A tyrosine stands at one edge of the binding site on this bacterial Hpt domain protein, offering a partner both an aromatic ring to lean on and a hydroxyl for hydrogen bonding. Beside it lies a patch of leucines and other aromatic rings, which gives way to serines and then to basic side chains.

The target sequence: MSIDGFESLLALYRMSLKDSRQRVRRYWEALGSGELAEQEVEATVNDLRSQLHKLAGSAGSYGFDGLGDQARAMERFWMTWLAHSPNRRPGAAQAGRSLDGNYQRLLKMLDDAIAVASQASQAQE

The starting design, a helical minibinder of 77 residues: SEEEEADIIQSLISALLTILLIAMKNPELAKELGEEVLEKTREAVGEDNEELIKAEKAFKKGYQEILALRAAEEAAQ

This is the structural model for those sequences.
């Protein structure tokens, strides 16, 4: 079934993934820098978690199940990190380094979702 | 803020996509939900927000297309 309004909305969603990718990268690099003030660290982790939460909820709904699952796994990690007191958890930069593989895969999945959307629109219909 | 508005707009688009799927089974409910989420978003980001206008236009087009499909299916029963 082809509904032009639905395809237009889906295209708008795919464009929003470019912004999501940029925000996730910005937060991740800030955390990895080791240069954030302590009060900024938790705020930045929470902002990153919020972006991952939105990706997990929306991407899985629109046929990007791998992207959604990856985002949820990373969201859960940072939720757990936030739930521990500062003296009982690794620093955010150290925690981020342990997740670098997950992060790179998330970025690749975001790039693939953006690109595949253009190809799928042309190839499938 | 600009980031807050972008987040609200992404949430709107996601909701409208889901609401169009609801419209295939219950167009009356989808219309109510669509009008509600659009109004709340206008209050949050302003009615002149360009992304809101684009999303609303696409949603209304999709909703009317679904109504036309349903009418065609009823005629063919």
């Amino acid at each position: 079934m082809s509904i032009d309004g639905f395809e237009s909305l889906l295209a708008l969603y795919r464009m929003s993934l470019k912004d999501s990718r940029q925000r996730v990268r910005r937060y991740w690099e800030a955390l990895g820098s080791g240069e954030l003030a302590e009060q900024e660290v938790e705020a930045t982790v929470n902002d990153l978690r919020s972006q991952l939460h939105k990706l997990a909820g929306s991407a899985g709904s629109y046929g990007f199940d791998g992207l959604g699952d990856q985002a949820r796994a990373m969201e859960r990690f940072w939720m757990t990190w936030l739930a521990h007191s500062p003296n009982r958890r690794p620093g955010a930069a150290q925690a981020g380094r342990s997740l670098d593989g997950n992060y790179q895969r998330l970025l690749k999945m975001l790039d693939d979702a953006i690109a595949v959307a253009s190809q799928a629109s042309q190839a499938q219909e | 803020s600009e980031e807050e508005e972008a987040d609200i707009i992404q949430s709107l688009i996601s909701a409208l996509l889901t609401i169009l799927l609801i419209a295939m089974k219950n167009p009356e409910l989808a219309k109510e939900l669509g009008e509600e989420v659009l109004e709340k978003t206008r209050e949050a980001v302003g009615e002149d927000n360009e992304e809101l206008i684009k999303a609303e236009k696409a949603f209304k087009k999709g909703y009317q297309e679904i109504l036309a499909l349903r009418a065609a299916e009823e005629a063919a029963q």

All structures and binding effects described here are computed, not measured.

The tyrosine is the target's Y62. The binder's first helix runs from the target's R23, R26 and K54, past S16 and S20, to the hydrophobic patch of F6, L9, L10, L12, Y13 and Y62. Its third helix covers the target's N-terminal end. Each step edits the template, meaning the best design so far, and is compared with it. Edits always refer to binder residues.

The first step pairs S14H with E51A and is predicted to be neutral. The histidine keeps the serine's backbone hydrogen bond with target Y62, adds another hydrogen bond to it, and rests against target S58 and Y62. The alanine gives up a glancing contact with target L12, while binder K61 gains a salt bridge to target D4. The added contacts bring no net advantage, and the template stays.

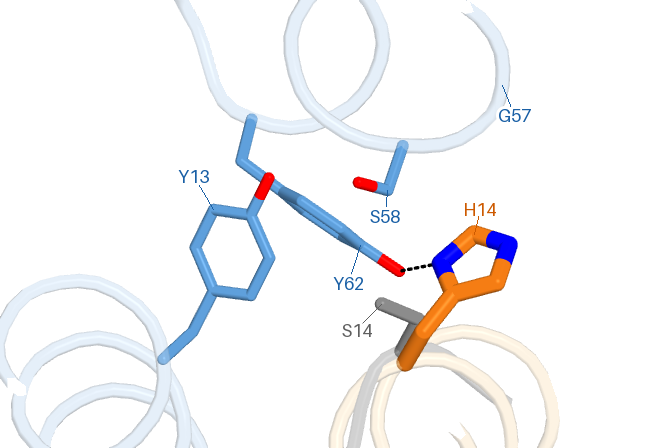
S14H beside target Y13, S58 and Y62, with the old side chain in gray, the new one in orange and the target's residues in blue. The close-ups each come from a single predicted structure, whose polar contacts are dashed; the discussion ignores those that don't recur across predictions.

A6P with S14K ranks far worse. No reliable placement on the target emerges. A6 only brushes target R23, but proline lacks the amide hydrogen that a helix uses and may disturb the first helix. Lysine, meanwhile, brings a charge next to target Y62. Either could be responsible.

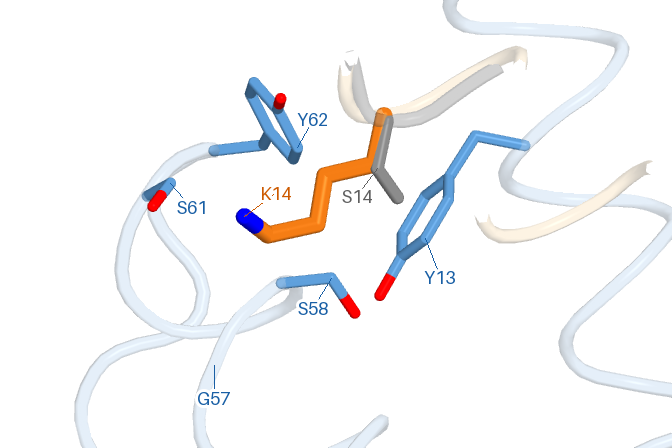
S14K laid onto the template's pose, near target Y13, S58 and Y62.

L17H and A58L together are expected to hurt greatly. The binding mode becomes uncertain. Binder L17 normally sits among target F6, L9, L10 and Y62, where a polar imidazole would probably shed water with little compensation. On the third helix, leucine asks for more room than A58 takes against target S8 and L9.

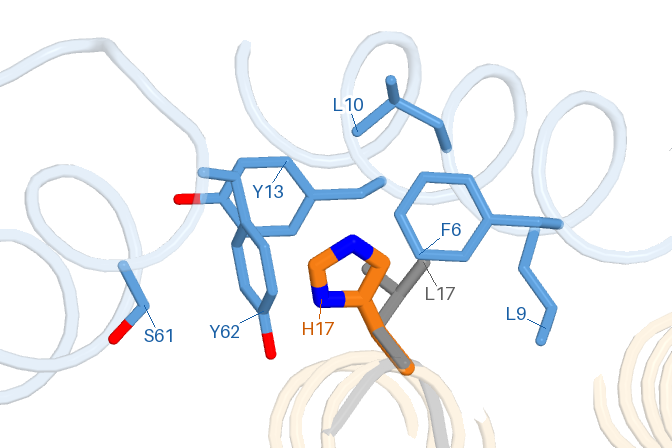
L17H laid onto the template's pose, among target F6, L9, L10 and Y62.

The next step, S11D with L17M, ranks better. S11 has no lasting partner, whereas the aspartate forms a salt bridge with target K54, to which binder D7 also gains a backbone hydrogen bond. The flexible methionine keeps the leucine's hydrophobic neighbors and reaches target Y13 as well. Both edits make chemical sense, though their shares cannot be separated, and both enter the template.

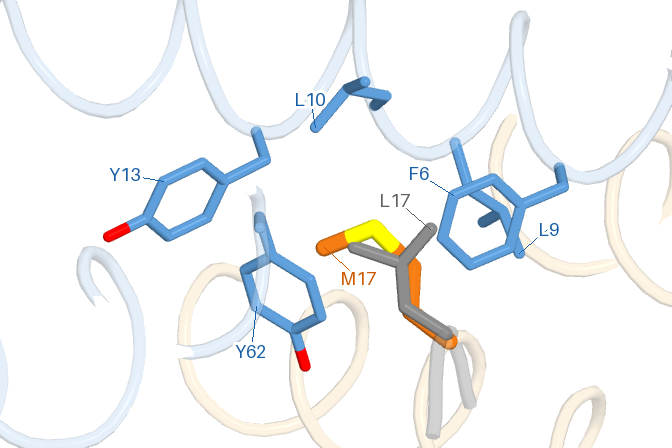
L17M among target F6, L9, L10, Y13 and Y62.

Combining Q10F, L16M, K61F and E65I is predicted to be strongly deleterious. The variant finds no dependable pose. Phenylalanine cannot reproduce the hydrogen bonds from Q10 to target S16 and S20, nor isoleucine those from E65 to the backbone of target D4 and G5. The contacts of L16 with target L9, and of K61 with target D4 and G5, are altered too. Stripping out polar partners is a plausible cause.

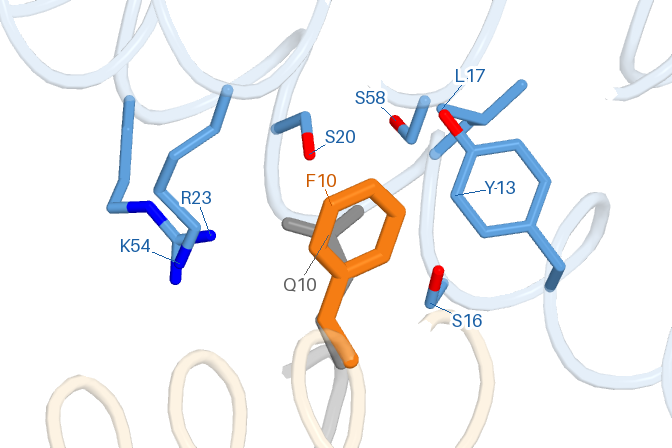
Q10F laid onto the template's pose, near target Y13, S16 and S20.

With A58W and G62N, the design ranks much worse. Again its position on the target is unresolved. Binder A58 lies against target S8 and L9, and binder G62 grazes target I3, G5 and F6. These small residues probably let the third helix approach closely, and larger ones would hold it away.

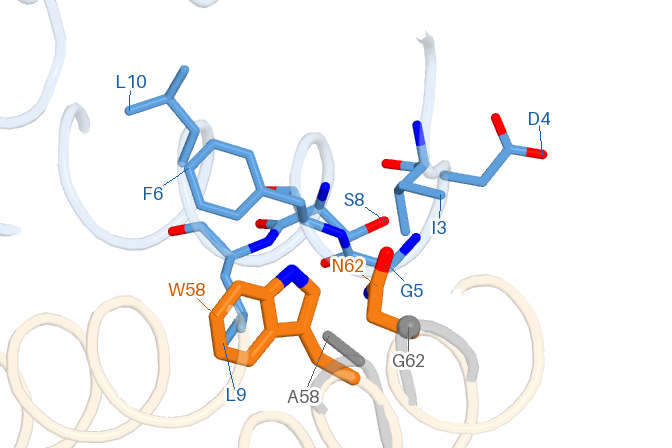
A58W and G62N laid onto the template's pose, facing target I3, G5, F6, S8 and L9.

Q10L plus L21P is expected to hurt badly. The leucine still touches target Y13 but loses the glutamine's hydrogen bonds to target S16 and S20. The proline abandons a faint contact with target F6 and may bend the first helix. Consistent with a shifted helix, binder I13 and L20 both lose hold of target L9.

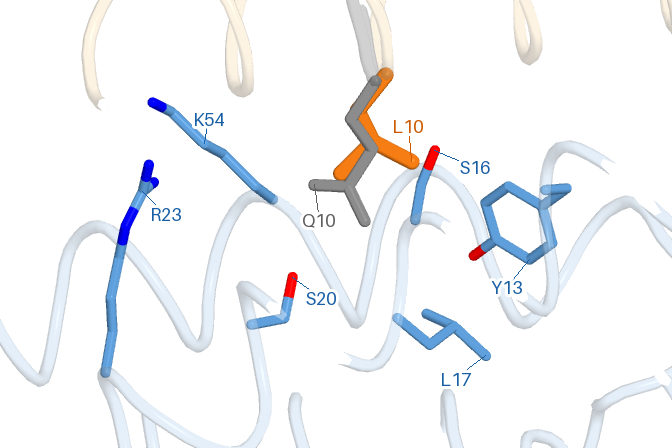
Q10L beside target Y13, S16 and S20.

The pair E3Y and A58L ranks worse. Tyrosine trades the salt bridge with target R26 for a backbone hydrogen bond with target R23. The leucine adds target L12 to the alanine's contacts, yet binder L16 and L20 come away from target L9, as though the extra bulk wedges the surfaces apart. Since A58L retains a pose here, it is unlikely to explain the whole of the earlier collapse with L17H.

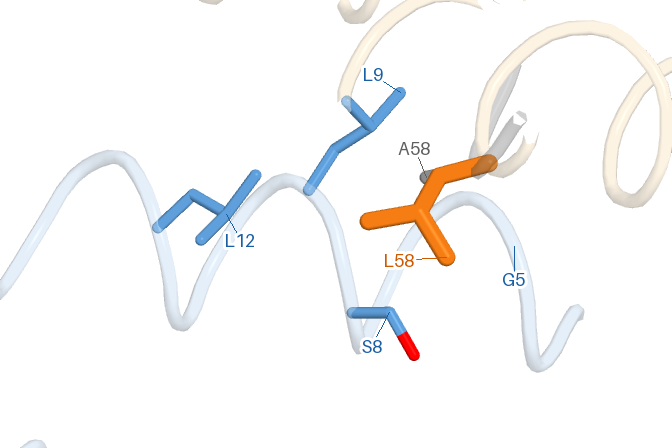
A58L against target S8, L9 and L12.

A6H with L20M is predicted to be deleterious. The histidine reaches target S16 and D19, but the methionine shifts from target F6 and L9 to G5 and F6. Binder D7 also loses its hydrogen bonds with target Q51 and K54. The new contacts seem a poor exchange for those lost.

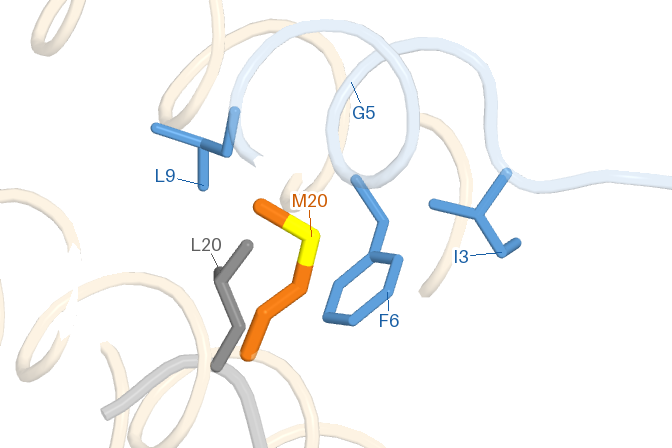
L20M near target G5, F6 and L9.

When I13M is joined by K61R, the result ranks far worse. Methionine preserves the packing on target L9, L12 and Y13 and adds a backbone hydrogen bond with target Y62. Arginine leaves target G5 and forms a salt bridge with target D4. Elsewhere some packing is gained, while binder D7 loses hydrogen bonds and Q10 loses packing on target S16. These mixed changes do not explain so large a drop.

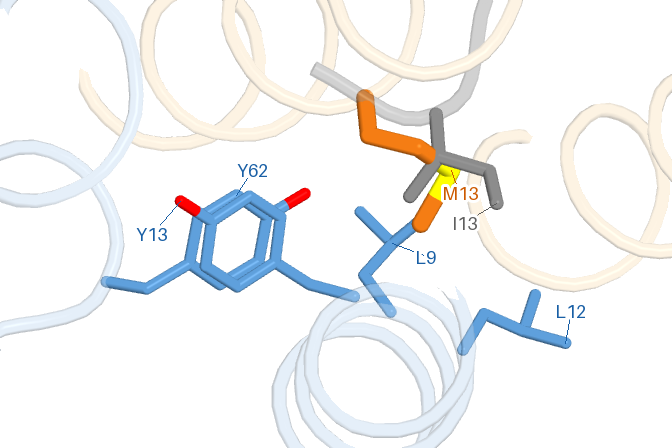
I13M against target L9, L12, Y13 and Y62.

L16V and E51L are expected to do considerable harm. Valine still meets target L9, and position 51 still only skims target L12. The losses lie nearby: binder I13 leaves target L9, and binder Q10 and M17 leave target Y13. A short, beta-branched valine, less comfortable in a helix than leucine, may support this face poorly.

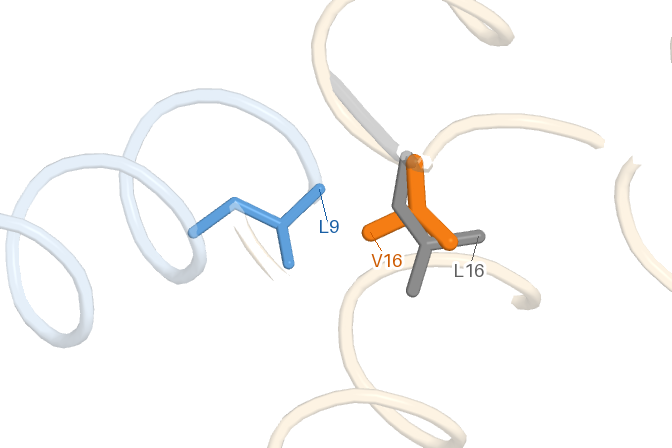
L16V next to target L9.

M17I together with K61E ranks worse. Isoleucine stays in the hydrophobic patch but misses target Y13, and binder S14 and T18 lose their hydrogen bonds with target Y62. The glutamate withdraws from target D4, as like charges would. A new hydrogen bond from binder E3 to target Y27 apparently fails to compensate.

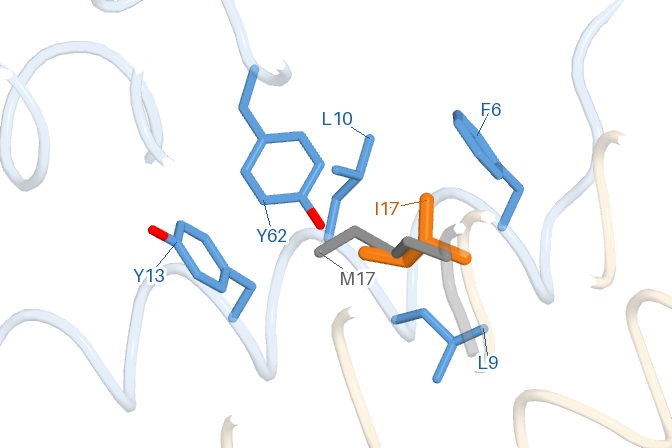
M17I among target F6, L9, L10, Y13 and Y62.

S14V with L21I is predicted to be beneficial. Valine exchanges the serine's backbone hydrogen bond with target Y62 for packing on target Y13, while isoleucine drops the slight contact with target F6. A small nonpolar group against an aromatic ring is a plausible source of the gain, although it is not tested alone. Both edits are carried forward.

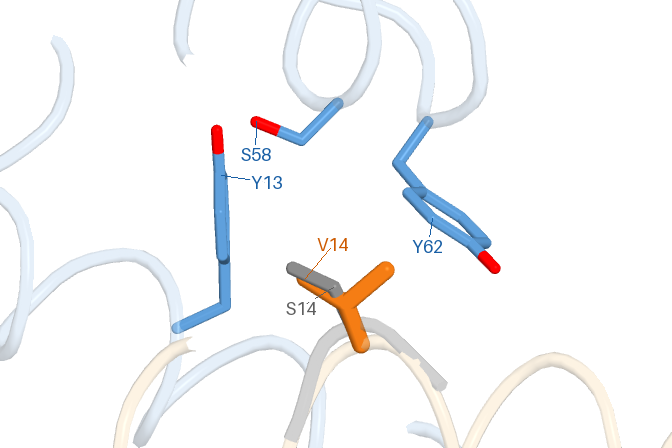
S14V beside target Y13, S58 and Y62.

For M17L and L69I, the ranking is essentially unchanged. Leucine gives up target Y13 but holds the rest of the patch. I69 touches target I3 as well as M1, and binder I21 settles against target F6. The methionine's extra reach appears dispensable in this setting, though the template keeps it.

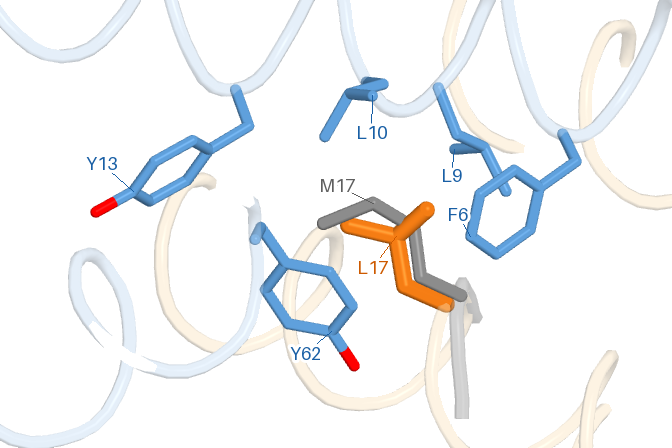
M17L surrounded by target F6, L9, L10, Y13 and Y62.

Two arginines, I13R and E51R, are expected to hurt severely. No trustworthy complex is predicted. I13 nestles among target L9, L12 and Y13, which offer no counter-charge to a buried guanidinium. That makes it the likelier culprit, since E51 lies at the fringe, just within reach of target L12.

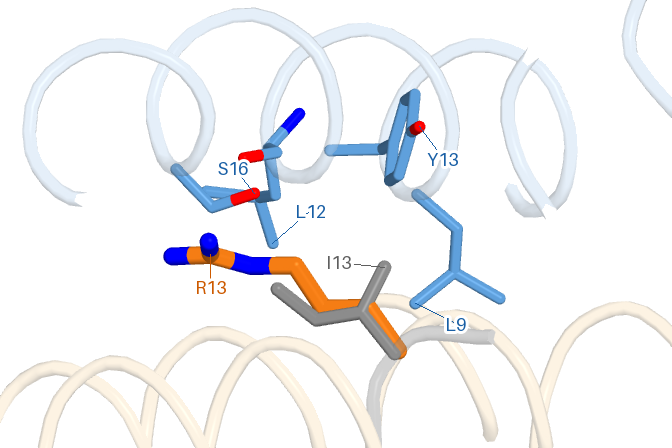
I13R laid onto the template's pose, facing target L9, L12, Y13 and S16.

E3Q with L16Y is predicted to be neutral. Glutamine replaces the salt bridge to target R26 with a hydrogen bond, and tyrosine takes over the leucine's contact with target L9. Unless their effects cancel, position 3 can do without its charge and position 16 has room for a ring. Neither edit is retained.

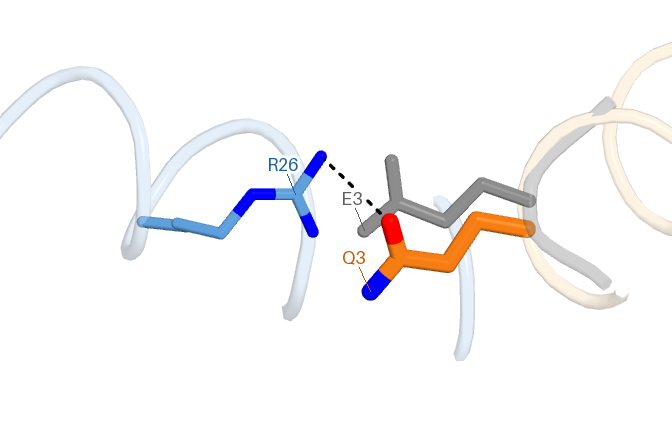
E3Q facing target R26.

A step that combines Q10E, M17L, V37I and E43K ranks far worse. The glutamate keeps the hydrogen bond to target S20 but loses the one to S16, along with packing on target Y13. It forms a salt bridge with target R23, while binder D7 loses its own, suggesting competition between the acids. M17L again releases target Y13 but was tolerated before, and the other two edits lie off the interface on the second helix. Suspicion therefore falls mainly on Q10E.

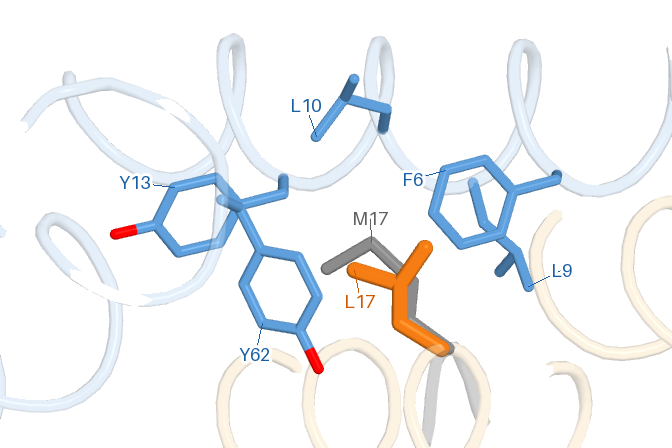
M17L within the patch of target F6, L9, L10, Y13 and Y62.

M17L, T18D, E32R and K54Q, made together, are expected to help. The aspartate keeps the threonine's hydrogen bond to target Y62 and adds a backbone one, and binder I21 now leans on the same tyrosine. L17 fills its familiar place, short of target Y13. R32 has no steady contact with the target, and binder Q54 loosens the lysine's contact with target L12. Closer engagement of Y62 may account for the gain, but no edit is isolated. All four join the template.

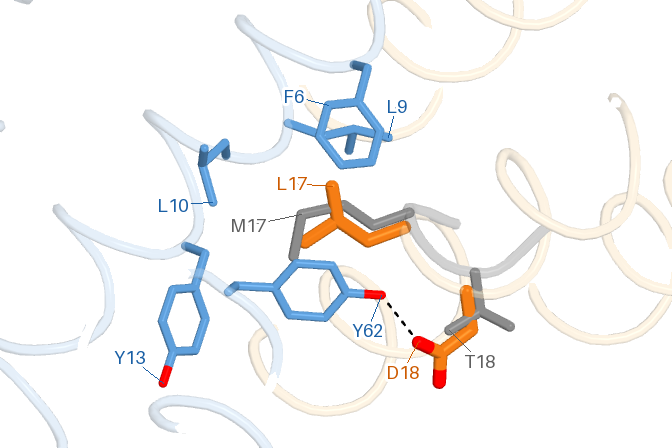
M17L and T18D near target F6, L9, L10, Y13 and Y62.

The set D7N, L17F, M24Y and A55F is predicted to be highly deleterious. The binder no longer docks convincingly. Asparagine cannot sustain the salt bridges from D7 to target R23 and K54. Rings also arrive in the hydrophobic patch at position 17, beside target I3 at 24, and beside target L9 and L12 at 55. Lost charge pairing, crowding or both could be at fault.

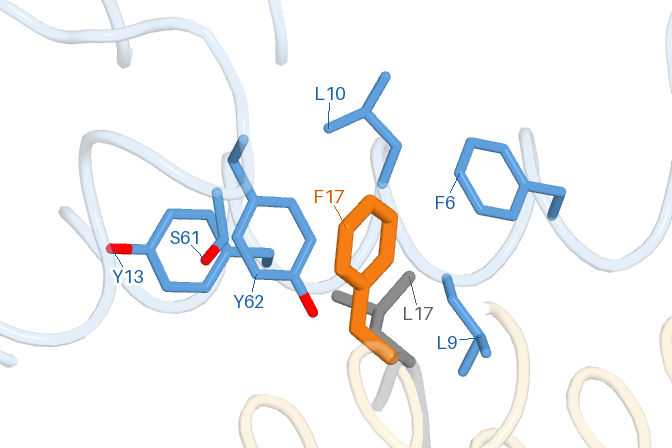
L17F laid onto the template's pose, among target F6, L9, L10, Y13 and Y62.

The best design overall is the template that took up M17L, T18D, E32R and K54Q. It ranks far better than the start, and its interface is predicted with confidence. Position 17 has returned to leucine, leaving S11D, S14V, T18D, L21I, E32R and K54Q as the net edits.

Its sequence: SEEEEADIIQDLIVALLDILIIAMKNPELAKRLGEEVLEKTREAVGEDNEELIQAEKAFKKGYQEILALRAAEEAAQ

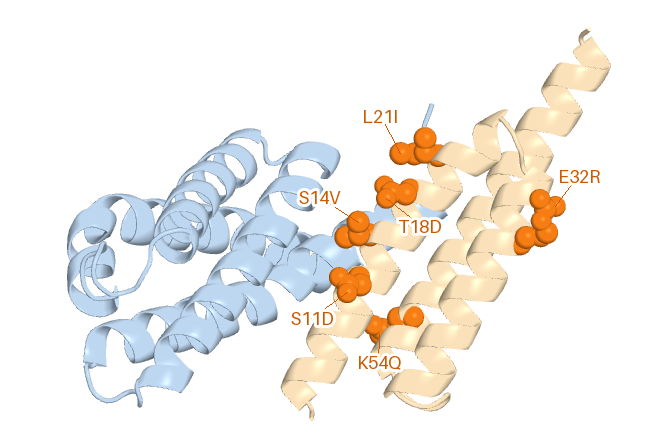
The whole final complex, with the target in pale blue, the binder in pale orange and the side chains that differ from the start as orange spheres.

The predictions favor a first helix that matches the target's passage from charged to hydrophobic, with the caution that every step changes several residues at once. At the basic end, they favor aspartates at binder positions 7 and 11 for target R23 and K54, and glutamate or glutamine at 3 for target R26. In the middle, glutamine at 10 suits target S16 and S20, and every variant replacing it ranks far worse. The hydrophobic patch is best served by isoleucine at 13, valine at 14, leucine or methionine at 17, and leucine at 20, with leucine or tyrosine at 16. Target Y62 is met by a hydrogen-bonding aspartate at 18 and a nonpolar isoleucine at 21.

On the third helix, the predictions favor small residues at 58 and 62, lysine at 61, a glutamate at 65 that bonds to the target's backbone, and aliphatic side chains at 66 and 69 over target I3. They disfavor designs with proline in the first helix, charged or polar groups at 13 and 17, or added bulk where the third helix lies close to the target.